An arginine on the edge of a strand gives this target site its character: a long, positively charged side chain that a binder can meet with an acid of its own or clash with by bringing another positive charge. The target is the allophanate hydrolase C-terminal domain-containing protein from bacteria, and the binder is a nanobody, a single antibody domain that makes contact mainly through three loops, CDR1, CDR2 and CDR3.

Target sequence: MPLIFLNGSAMRGGPLNHLLHGAPFAGEAKTAPRYRFFSVGDRFPGLDPAADGGNSISGELFDVPMDVLREHLLPAEPPELELGAIELDDGRSVLSMVLRKPPTSYPELIDITRVGSWQKYREGAE

Starting nanobody: QVQLVESGGGLVQAEGSLRLSCLVSGDIFIWGRLGWYRQAPGKQREFVARIPNKRRIKYADSVRGRFTISKDNSKKTLYLQMGSLQPEDTAVYYCRLDIVRDYWGQGTQVTVSS

The predicted pose of the binder on its target:
Amino acid sequence: MPLIFLNGSAMRGGPLNHLLHGAPFAGEAKTAPRYRFFSVGDRFPGLDPAADGGNSISGELFDVPMDVLREHLLPAEPPELELGAIELDDGRSVLSMVLRKPPTSYPELIDITRVGSWQKYREGAE
Amino acid sequence: QVQLVESGGGLVQAEGSLRLSCLVSGDIFIWGRLGWYRQAPGKQREFVARIPNKRRIKYADSVRGRFTISKDNSKKTLYLQMGSLQPEDTAVYYCRLDIVRDYWGQGTQVTVSS
């Protein structure tokens, strides 16, 4: 059963959390300090590996069955994101939605790596 | 379930003021881009203002300087303070919250008489 790192609308209390169909919450987590984080058209976040620099990005882990992932979570994800693998700050590798490359048709991208949290960004953090 | 409920519309004389409110039910208020749109009779729905956060506020050129968008996270309420109203501002005003998908209110009528 894959472990998935969520950093946007499917987290607990988020409007898309129901798409997890009750998949078990496995704790709060942070990425390794090597990721950039973007606001995509100010509608959802996008995670991107950094060549150098970057930050630890806050999120949540869920044990998401493959049929829930295939049938419910992935079809609801925006076309700007794709499924990939990322490293957590404790060294584990987990699945996560990451920014699709190249983003030639992306809405405005705003670098929010310093904020490191979608919820904090929405609340007005810089 | 998610509902957006507008209030504060009504009839007002030209140069008058109104404040619209949009109450968002549920815990989704902070997740999406909040904004106001309007639709006059016989016209397409048009953008008025949006507030992703305090630093990213945007207005349509036709309302800049007259309208102020704001929000109160604790009350889960979006506001539109409308000043210096003109007959051309007459429309149904809609609250919108957009994420991966869009949520709309039912609208509130604003009528500006001369």
């Amino acid at each position: 059963m894959p472990l998935i790192f969520l950093n946007g609308s499917a987290m607990r209390g988020g409007p898309l959390n129901h798409l997890l169909h009750g998949a078990p919450f496995a704790g709060e987590a942070k990425t390794a300090p090597r990721y950039r984080f973007f606001s995509v058209g100010d509608r959802f976040p996008g995670l991107d590996p950094a060549a150098d620099g970057g930050n630890s990005i806050s999120g949540e882990l869920f044990d998401v069955p493959m049929d829930v992932l295939r049938e419910h979570l992935l079809p609801a994800e925006p076309p700007e994101l794709e499924l990939g693998a990322i490293e957590l700050d404790d060294g584990r590798s987990v699945l996560s939605m990451v920014l699709r490359k190249p983003p030639t048709s992306y809405p405005e991208l705003i670098d929010i790596t310093r904020v490191g949290s979608w919820q904090k960004y929405r609340e007005g953090a810089e | 379930q998610v509902q957006l409920v507008e209030s504060g519309g009504g009839l007002v004389q030209a140069e008058g003021s109104l404040r619209l409110s949009c109450l968002v039910s549920g815990d989704i208020f902070i997740w999406g881009r909040l904004g106001w749109y309007r639709q006059a009779p016989g016209k397409q729905r048009e953008f008025v203002a949006r507030i992703p956060n305090k630093r990213r506020i945007k207005y349509a050129d036709s309302v800049r300087g007259r309208f102020t968008i704001s929000k109160d996270n604790s009350k889960k309420t979006l506001y539109l303070q409308m000043g210096s109203l003109q007959p051309e501002d007459t429309a149904v005003y809609y609250c919108r919250l957009d994420i991966v998908r869009d949520y709309w209110g039912q609208g509130t009528q604003v009528t500006v008489s001369s």

Everything here, structures and outcomes alike, is computed rather than measured: a model scores how well each interface should hold, and no experiment has checked it. Residues are numbered sequentially along each chain shown.

The arginine is the target's Arg43. Beside it lies the target's Asp42, and nearby are two more acids, Glu108 and Glu126. A glycine-rich loop from Gly8 to Pro15 forms one side of the site, while Trp118, Tyr121 and Arg122 line a helix. In the starting design, Trp31 of CDR1 lies against the glycine-rich loop and Trp118. Arg55 and Arg56 of CDR2 pair with the target's acids, and Asp98 and Asp102 of CDR3 pair with its Arg43. Each trial makes one mutation to the working design, which is the best version so far.

Trial 1 puts lysine in place of Arg56, in CDR2. Judged against the working design, it is predicted to confer diminished binding to the target. Arg56 forms salt bridges with the target's Asp42 and Glu108 and lies against Ile110. With lysine the model settles on no trustworthy bound arrangement, so there are no new contacts to read. Lysine keeps the positive charge, so charge alone is probably not enough here. The working design keeps Arg56.

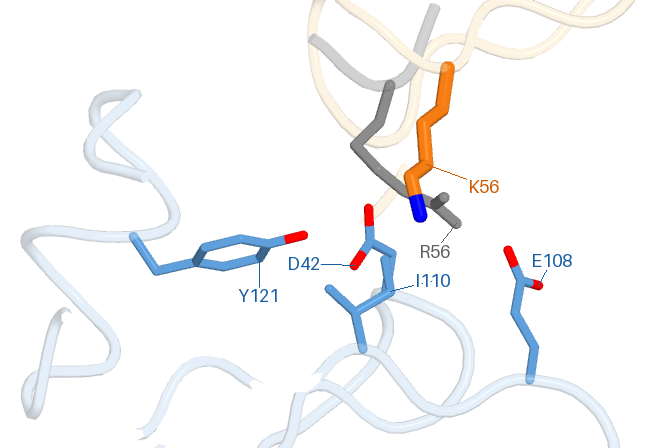
Lysine in place of Arg56 (gray, old; orange, new), with the target's Asp42, Glu108, Ile110 and Tyr121 in blue. These views use one predicted model apiece and draw its polar contacts as dashes; the text counts only contacts that most of the models share.

Trial 2 puts tyrosine in place of Asp98, in CDR3. This mutation makes predicted binding weaker. Asp98 sits against the target's Arg43 and forms a salt bridge with it. Tyrosine has no negative charge to offer in return, which is the likely cost, although the model again finds no pose reliable enough to show what tyrosine does instead. Asp98 stays.

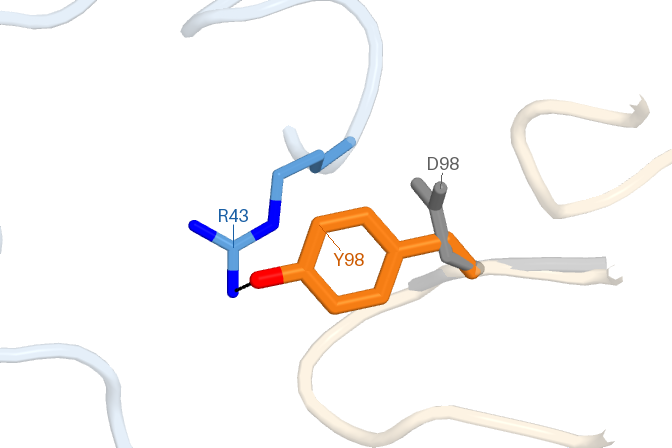
Tyrosine in place of Asp98, shown beside the target's Arg43.

Trial 3 puts alanine in place of Arg33, in CDR1. If I had to sum up its predicted effect in a word, it'd be better. Arg33 hydrogen-bonds to the backbone of the target's Gly41 and lies against Asp42 and Arg43, with its positive charge uncomfortably near Arg43's. Alanine makes only slight contact with Asp42 and Arg122. However, the binder's Arg50 now hydrogen-bonds to the Gly41 backbone, and Val100 gains contact with the target's Phe44. The small side chain may simply leave room for Arg50. Ala33 joins the working design.

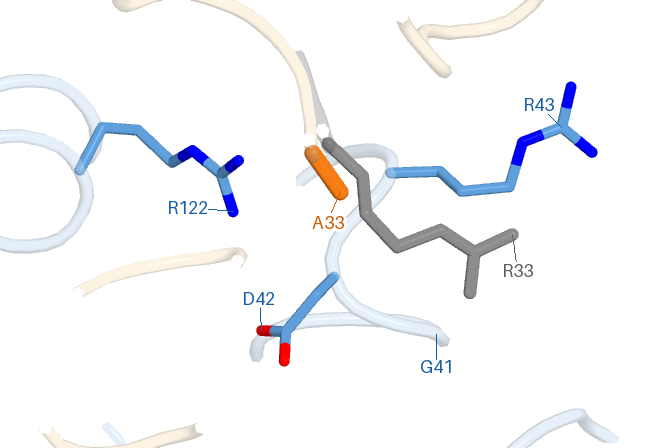
Alanine in place of Arg33, with the target's Gly41, Asp42, Arg43 and Arg122.

Trial 4 puts lysine in place of Gly32, also in CDR1. Judged against the working design, it is predicted to confer greatly diminished binding to the target. Gly32 has no side chain, and its backbone hydrogen-bonds to the target's Arg122. Lysine brings both bulk and a positive charge to a spot next to that arginine, an unpromising combination. The model offers no dependable pose, so the exact failure can't be seen. Gly32 stays.

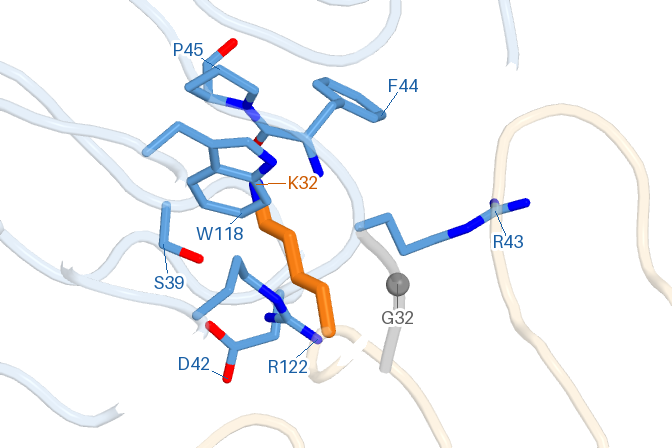
Lysine in place of Gly32, laid onto the earlier design's pose, near the target's Asp42, Arg43, Trp118 and Arg122.

Trial 5 puts aspartate in place of Pro52, in CDR2. This mutation makes predicted binding much weaker. Pro52 rests against the target's Asp42, and its backbone hydrogen-bonds to Arg122. Aspartate would place a negative charge close to one the target already has, and repulsion between the two is a reasonable suspicion. With no confident arrangement from the model, it remains a suspicion. Pro52 stays.

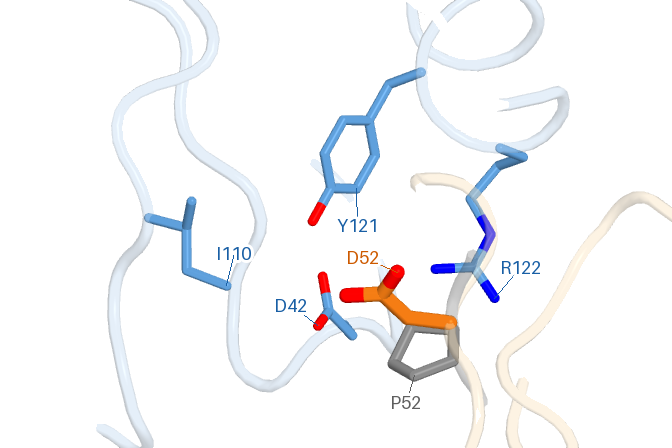
Aspartate in place of Pro52, laid onto the earlier design's pose, with the target's Asp42, Ile110, Tyr121 and Arg122.

Trial 6 puts methionine in place of Ile99, in CDR3. If I had to sum up its predicted effect in a word, it'd be better, and by a wide margin. Ile99 touches the target's Pro15, while its backbone hydrogen-bonds to Arg43. Methionine keeps both contacts and also reaches Leu16. Its longer, still greasy side chain probably covers more of this nonpolar patch. Elsewhere, the binder's Arg55 gains a hydrogen bond to the backbone of the target's Gly124. Met99 joins Ala33 in the working design.

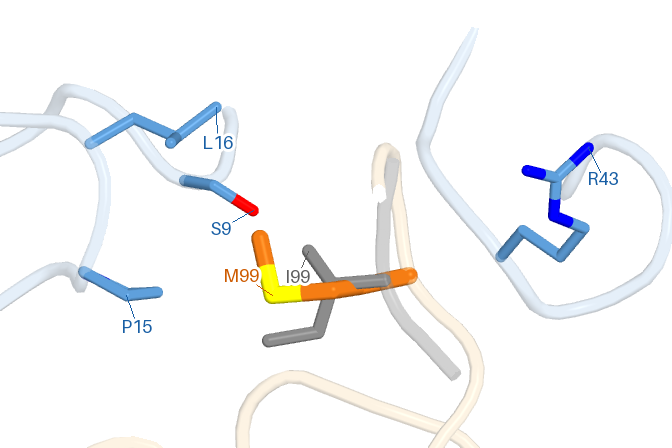
Methionine in place of Ile99, with the target's Ser9, Pro15, Leu16 and Arg43.

Trial 7 returns to position 33, with glutamine in place of Ala33. Judged against the working design, it is predicted to confer diminished binding to the target. At first glance this is puzzling, because glutamine gains contacts: its side chain hydrogen-bonds to the backbone of the target's Gly41, and its own backbone pairs with that of Asp42. But Arg50 loses its hydrogen bond to Gly41, and Lys58 loses a salt bridge with Glu108. Glutamine seems to take over Arg50's partner rather than add a new one. Ala33 stays.

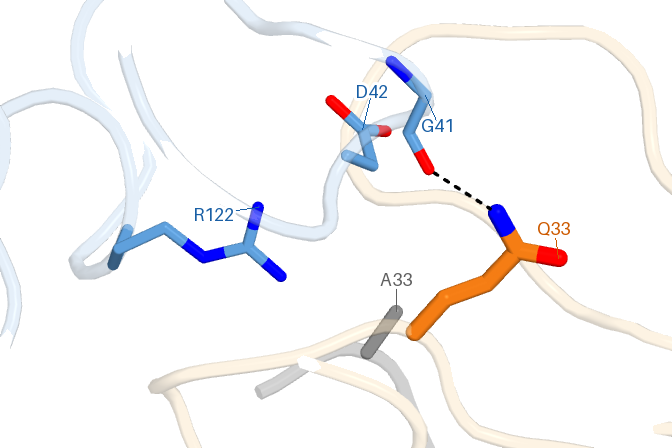
Glutamine in place of Ala33, with the target's Gly41, Asp42 and Arg122.

Trial 8 puts histidine in place of Pro52. This mutation makes predicted binding weaker. Histidine still rests against the target's Asp42, but the backbone hydrogen bond from position 52 to Arg122 is gone. Ile30 picks up a similar bond and touches Arg122, and the backbone of Ala33 pairs with that of Asp42. Against those gains, Asn53 and Arg55 both lose contact with Gly124, and Val100 leaves Pro78. The likeliest reading is that the ring finds no new partner of its own to pay for what its neighbors lose. Pro52 stays.

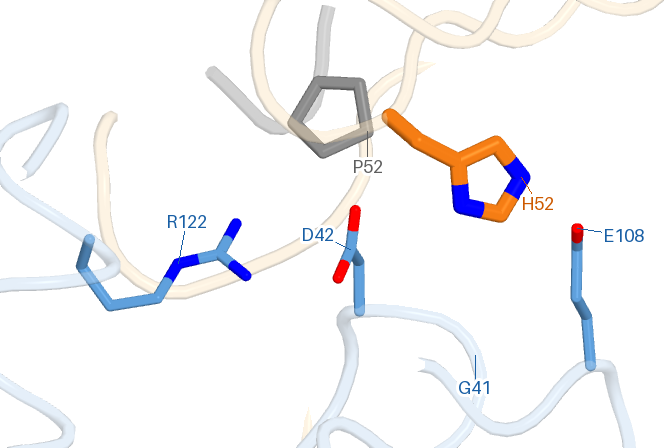
Histidine in place of Pro52, with the target's Gly41, Asp42, Glu108 and Arg122.

Trial 9 puts leucine in place of Ala33. If I had to sum up its predicted effect in a word, it'd be worse, and by a wide margin. For all its extra size, leucine only grazes the target's Gly41, Asp42 and Arg122. Ile30 gains contact with Gln119, and Trp31 gains a hydrogen bond to the backbone of Gly13. Meanwhile Arg50 loses the Gly41 backbone, Pro52 loses its backbone bond to Arg122, and Lys58 loses Glu108. As with glutamine, a larger side chain here coincides with Arg50 letting go, which suggests crowding. Ala33 stays.

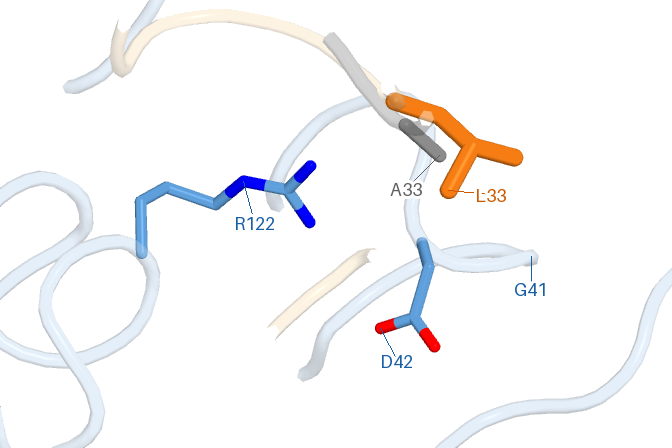
Leucine in place of Ala33, with the target's Gly41, Asp42 and Arg122.

Trial 10 examines that partner directly, with asparagine in place of Arg50, in CDR2. Judged against the working design, it is predicted to confer greatly diminished binding to the target. Arg50 hydrogen-bonds to the backbone of the target's Gly41, whereas asparagine holds no steady contact with the target at all. Asparagine is also polar, but it is much shorter, so it probably can't reach. Arg50 stays.

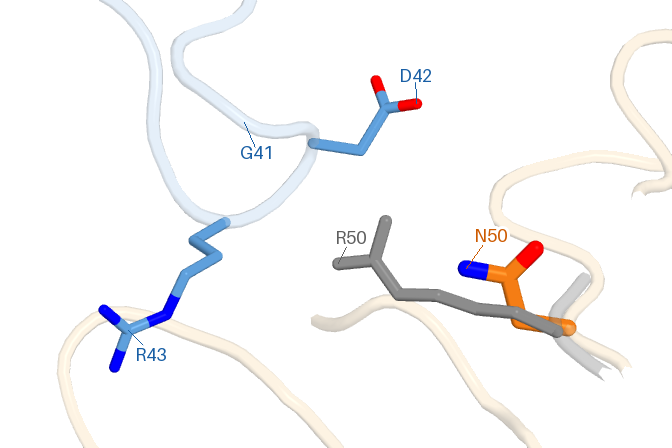
Asparagine in place of Arg50, with the target's Gly41, Asp42 and Arg43.

Trial 11 repeats an earlier swap, lysine in place of Arg56, now with Ala33 and Met99 present. This mutation makes predicted binding weaker. This time there is a pose to read. Arg56 bridges the target's Asp42 and Glu108, hydrogen-bonds to Tyr121 and lies against Ile110. Lysine keeps Asp42 and Ile110 but loses Glu108 and Tyr121, and neighboring Asn53 loses its contacts with Tyr121 and Gly124. Arginine's larger charged group, with more hydrogen-bonding capacity, probably serves several partners better. Arg56 stays.

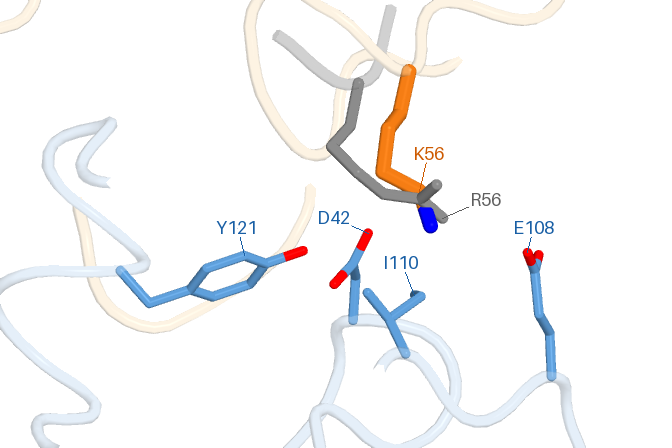
Lysine in place of Arg56 in the updated design, with the target's Asp42, Glu108, Ile110 and Tyr121.

Trial 12 puts glutamine in place of Trp31, in CDR1. If I had to sum up its predicted effect in a word, it'd be worse, and by a wide margin. Trp31 spreads over the target's Gly8, Ser9, Gly13, Gly14, Pro15 and Trp118. Glutamine keeps only Pro15. Ile30 finds Glu123, but Arg55 loses its bond to the Gly124 backbone. A small, polar side chain likely can't cover the surface that a broad aromatic one does. Trp31 stays.

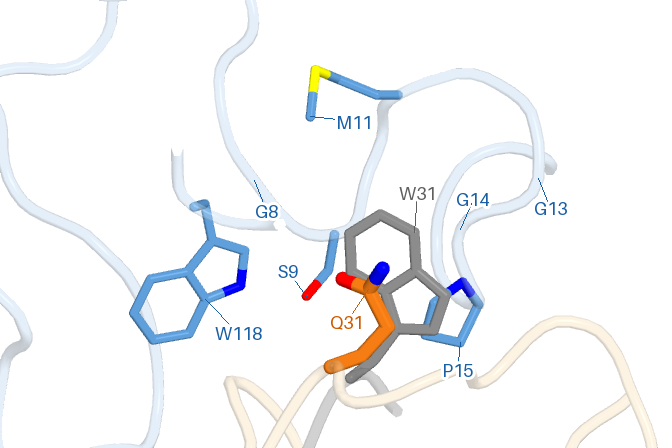
Glutamine in place of Trp31, with the target's Gly8, Ser9, Gly13, Gly14, Pro15 and Trp118.

Trial 13 puts glycine in place of Asn53, in CDR2. Judged against the working design, it is predicted to confer greatly diminished binding to the target. Asn53 hydrogen-bonds to the backbone of the target's Tyr121 and lies against Gly124. Glycine has no side chain to do either, and merely grazes Ala125. Next door, Arg55 loses its salt bridge with Glu126 and its bond to Gly124. Ile30 gains a backbone bond to Arg122 and Arg56 touches Glu108, but the framework's Lys71 now sits near Arg122, like charge facing like. Losing the asparagine side chain probably loosens this whole stretch. Asn53 stays.

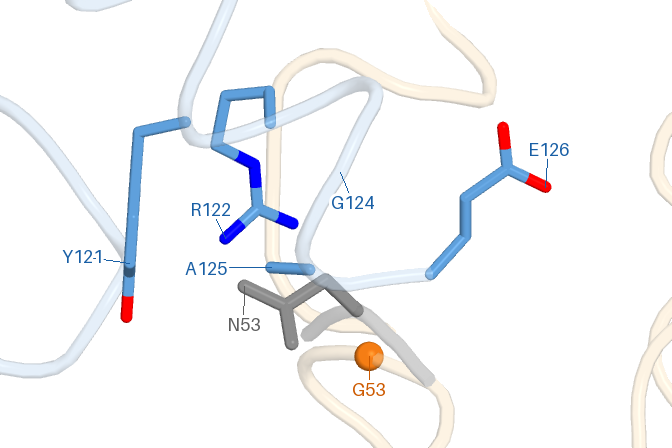
Glycine in place of Asn53, with the target's Tyr121, Arg122, Gly124, Ala125 and Glu126.

Trial 14 puts aspartate in place of Trp31. This mutation makes predicted binding weaker. Aspartate does find partners: its side chain hydrogen-bonds to the target's Ser9 and Trp118, its backbone bonds to Arg122, and it touches Pro15. It gives up the broad contact with Gly8, Gly13 and Gly14, and Lys58 loses Glu108. Those polar bonds apparently don't make up for the lost aromatic surface. Trp31 stays.

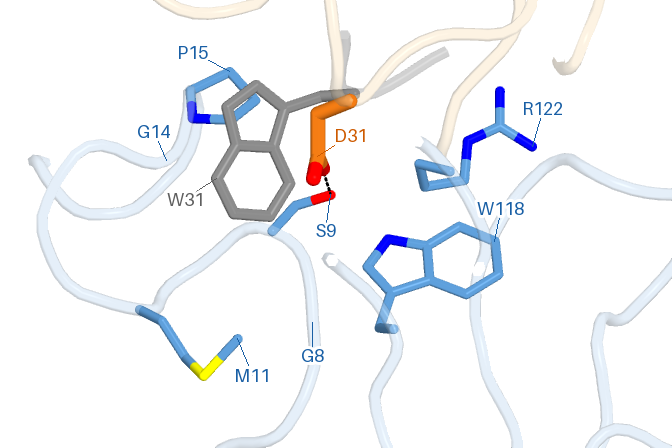
Aspartate in place of Trp31, with the target's Ser9, Gly14, Pro15, Trp118 and Arg122.

Trial 15 puts phenylalanine in place of Pro52. If I had to sum up its predicted effect in a word, it'd be better, and by a wide margin. Pro52 touches only the target's Asp42, plus its backbone bond to Arg122. Phenylalanine lies against Asp42, Trp118, Tyr121 and Arg122 together. Ile30 takes up a backbone bond to Arg122 as Gly32 gives one up, and Trp31 now touches Arg122 too. A large, nonpolar ring probably suits the aromatic side chains on this helix. Phe52 joins Ala33 and Met99 in the working design.

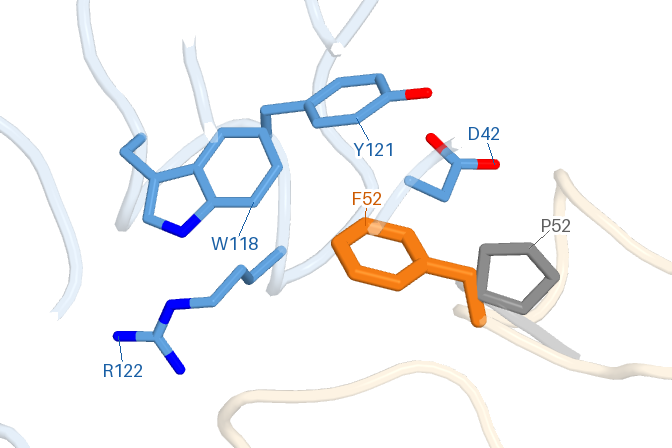
Phenylalanine in place of Pro52, with the target's Asp42, Trp118, Tyr121 and Arg122.

Trial 16 puts proline in place of Ile30, in CDR1. Judged against the working design, it is predicted to confer no real change in binding to the target. Ile30 contributes a backbone hydrogen bond to the target's Arg122, and proline makes the same one, so the side chain seems to matter little. Asp102 does lose its salt bridge with Arg43, and the contacts don't explain why that costs nothing. Ile30 stays.

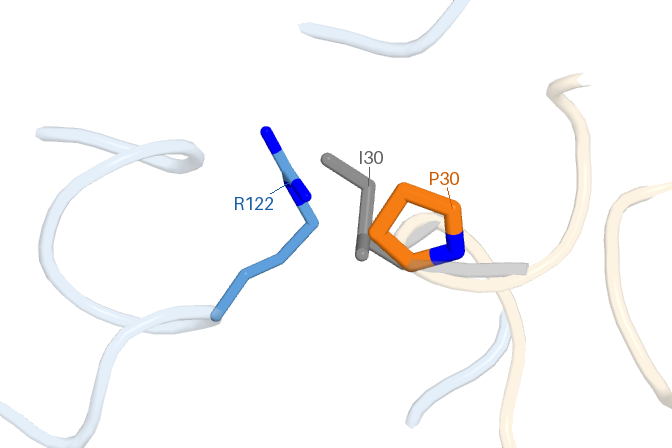
Proline in place of Ile30, with the target's Arg122.

Trial 17 puts alanine in place of Arg56. This mutation makes predicted binding weaker. The salt bridges with the target's Asp42 and Glu108 disappear, along with the contact to Ile110, leaving alanine just brushing Asp42. With neither charge nor length, it presumably can't replace any of them. Arg56 stays.

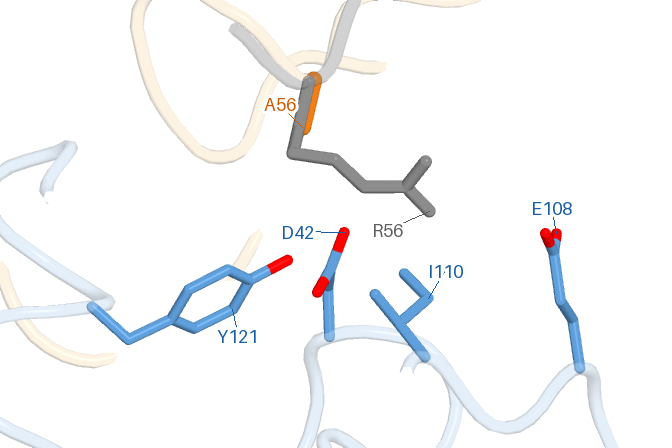
Alanine in place of Arg56, with the target's Asp42, Glu108, Ile110 and Tyr121.

Trial 18 puts lysine in place of Arg96, in CDR3. If I had to sum up its predicted effect in a word, it'd be neutral. Arg96 sits near the target's Arg43, like charge near like, and makes no favorable contact. Lysine makes no steady contact at all. With little at stake in either version, little changes. Arg96 stays.

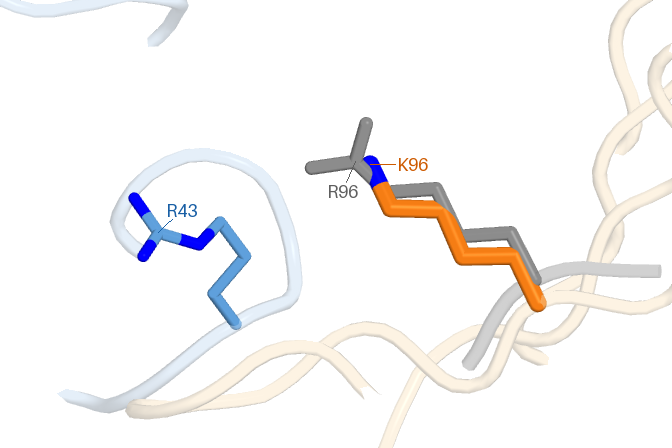
Lysine in place of Arg96, with the target's Arg43.

The best design overall is therefore the starting nanobody with Ala33, Met99 and Phe52, and its predicted binding is far better than the start's.

Final nanobody: QVQLVESGGGLVQAEGSLRLSCLVSGDIFIWGALGWYRQAPGKQREFVARIFNKRRIKYADSVRGRFTISKDNSKKTLYLQMGSLQPEDTAVYYCRLDMVRDYWGQGTQVTVSS

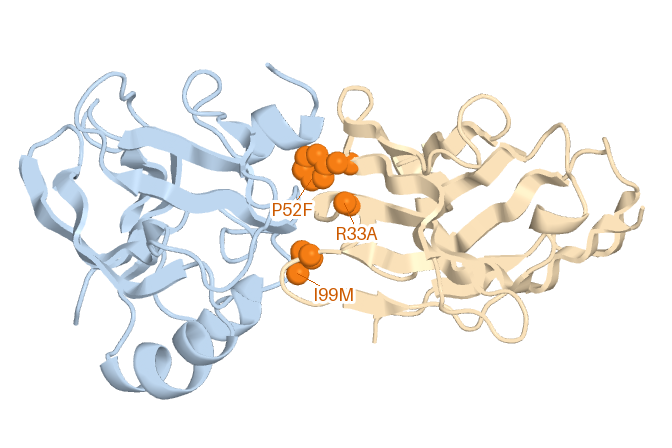
The whole final complex, target in pale blue and binder in pale orange, with the side chains that differ from the start as orange spheres.

What, then, does this target want from a binder? The predictions favor a broad aromatic at position 31, against the glycine-rich loop and Trp118, and a large nonpolar ring at 52, against Trp118, Tyr121 and Arg122. Being a ring isn't enough at 52, since histidine falls short, and an acid beside the target's Asp42 fares worse still. At 56 they favor arginine, which reaches both Asp42 and Glu108; lysine and alanine both lose ground. Arginine at 50 and asparagine at 53 earn their places by bonding to the target's backbone, and the shorter replacements tried there are costly.

Position 33 is best kept small, apparently so that Arg50 can work. Position 32 favors glycine over lysine, though a single failed swap can't separate size from charge. In CDR3, an acid at 98 suits the target's Arg43 better than tyrosine does, and a long, flexible, greasy side chain at 99 suits Pro15 and Leu16. Positions 30 and 96 look tolerant of the one change tried at each. Above all, avoid trading broad contact for a few polar bonds at 31, and avoid filling space that a neighboring side chain needs.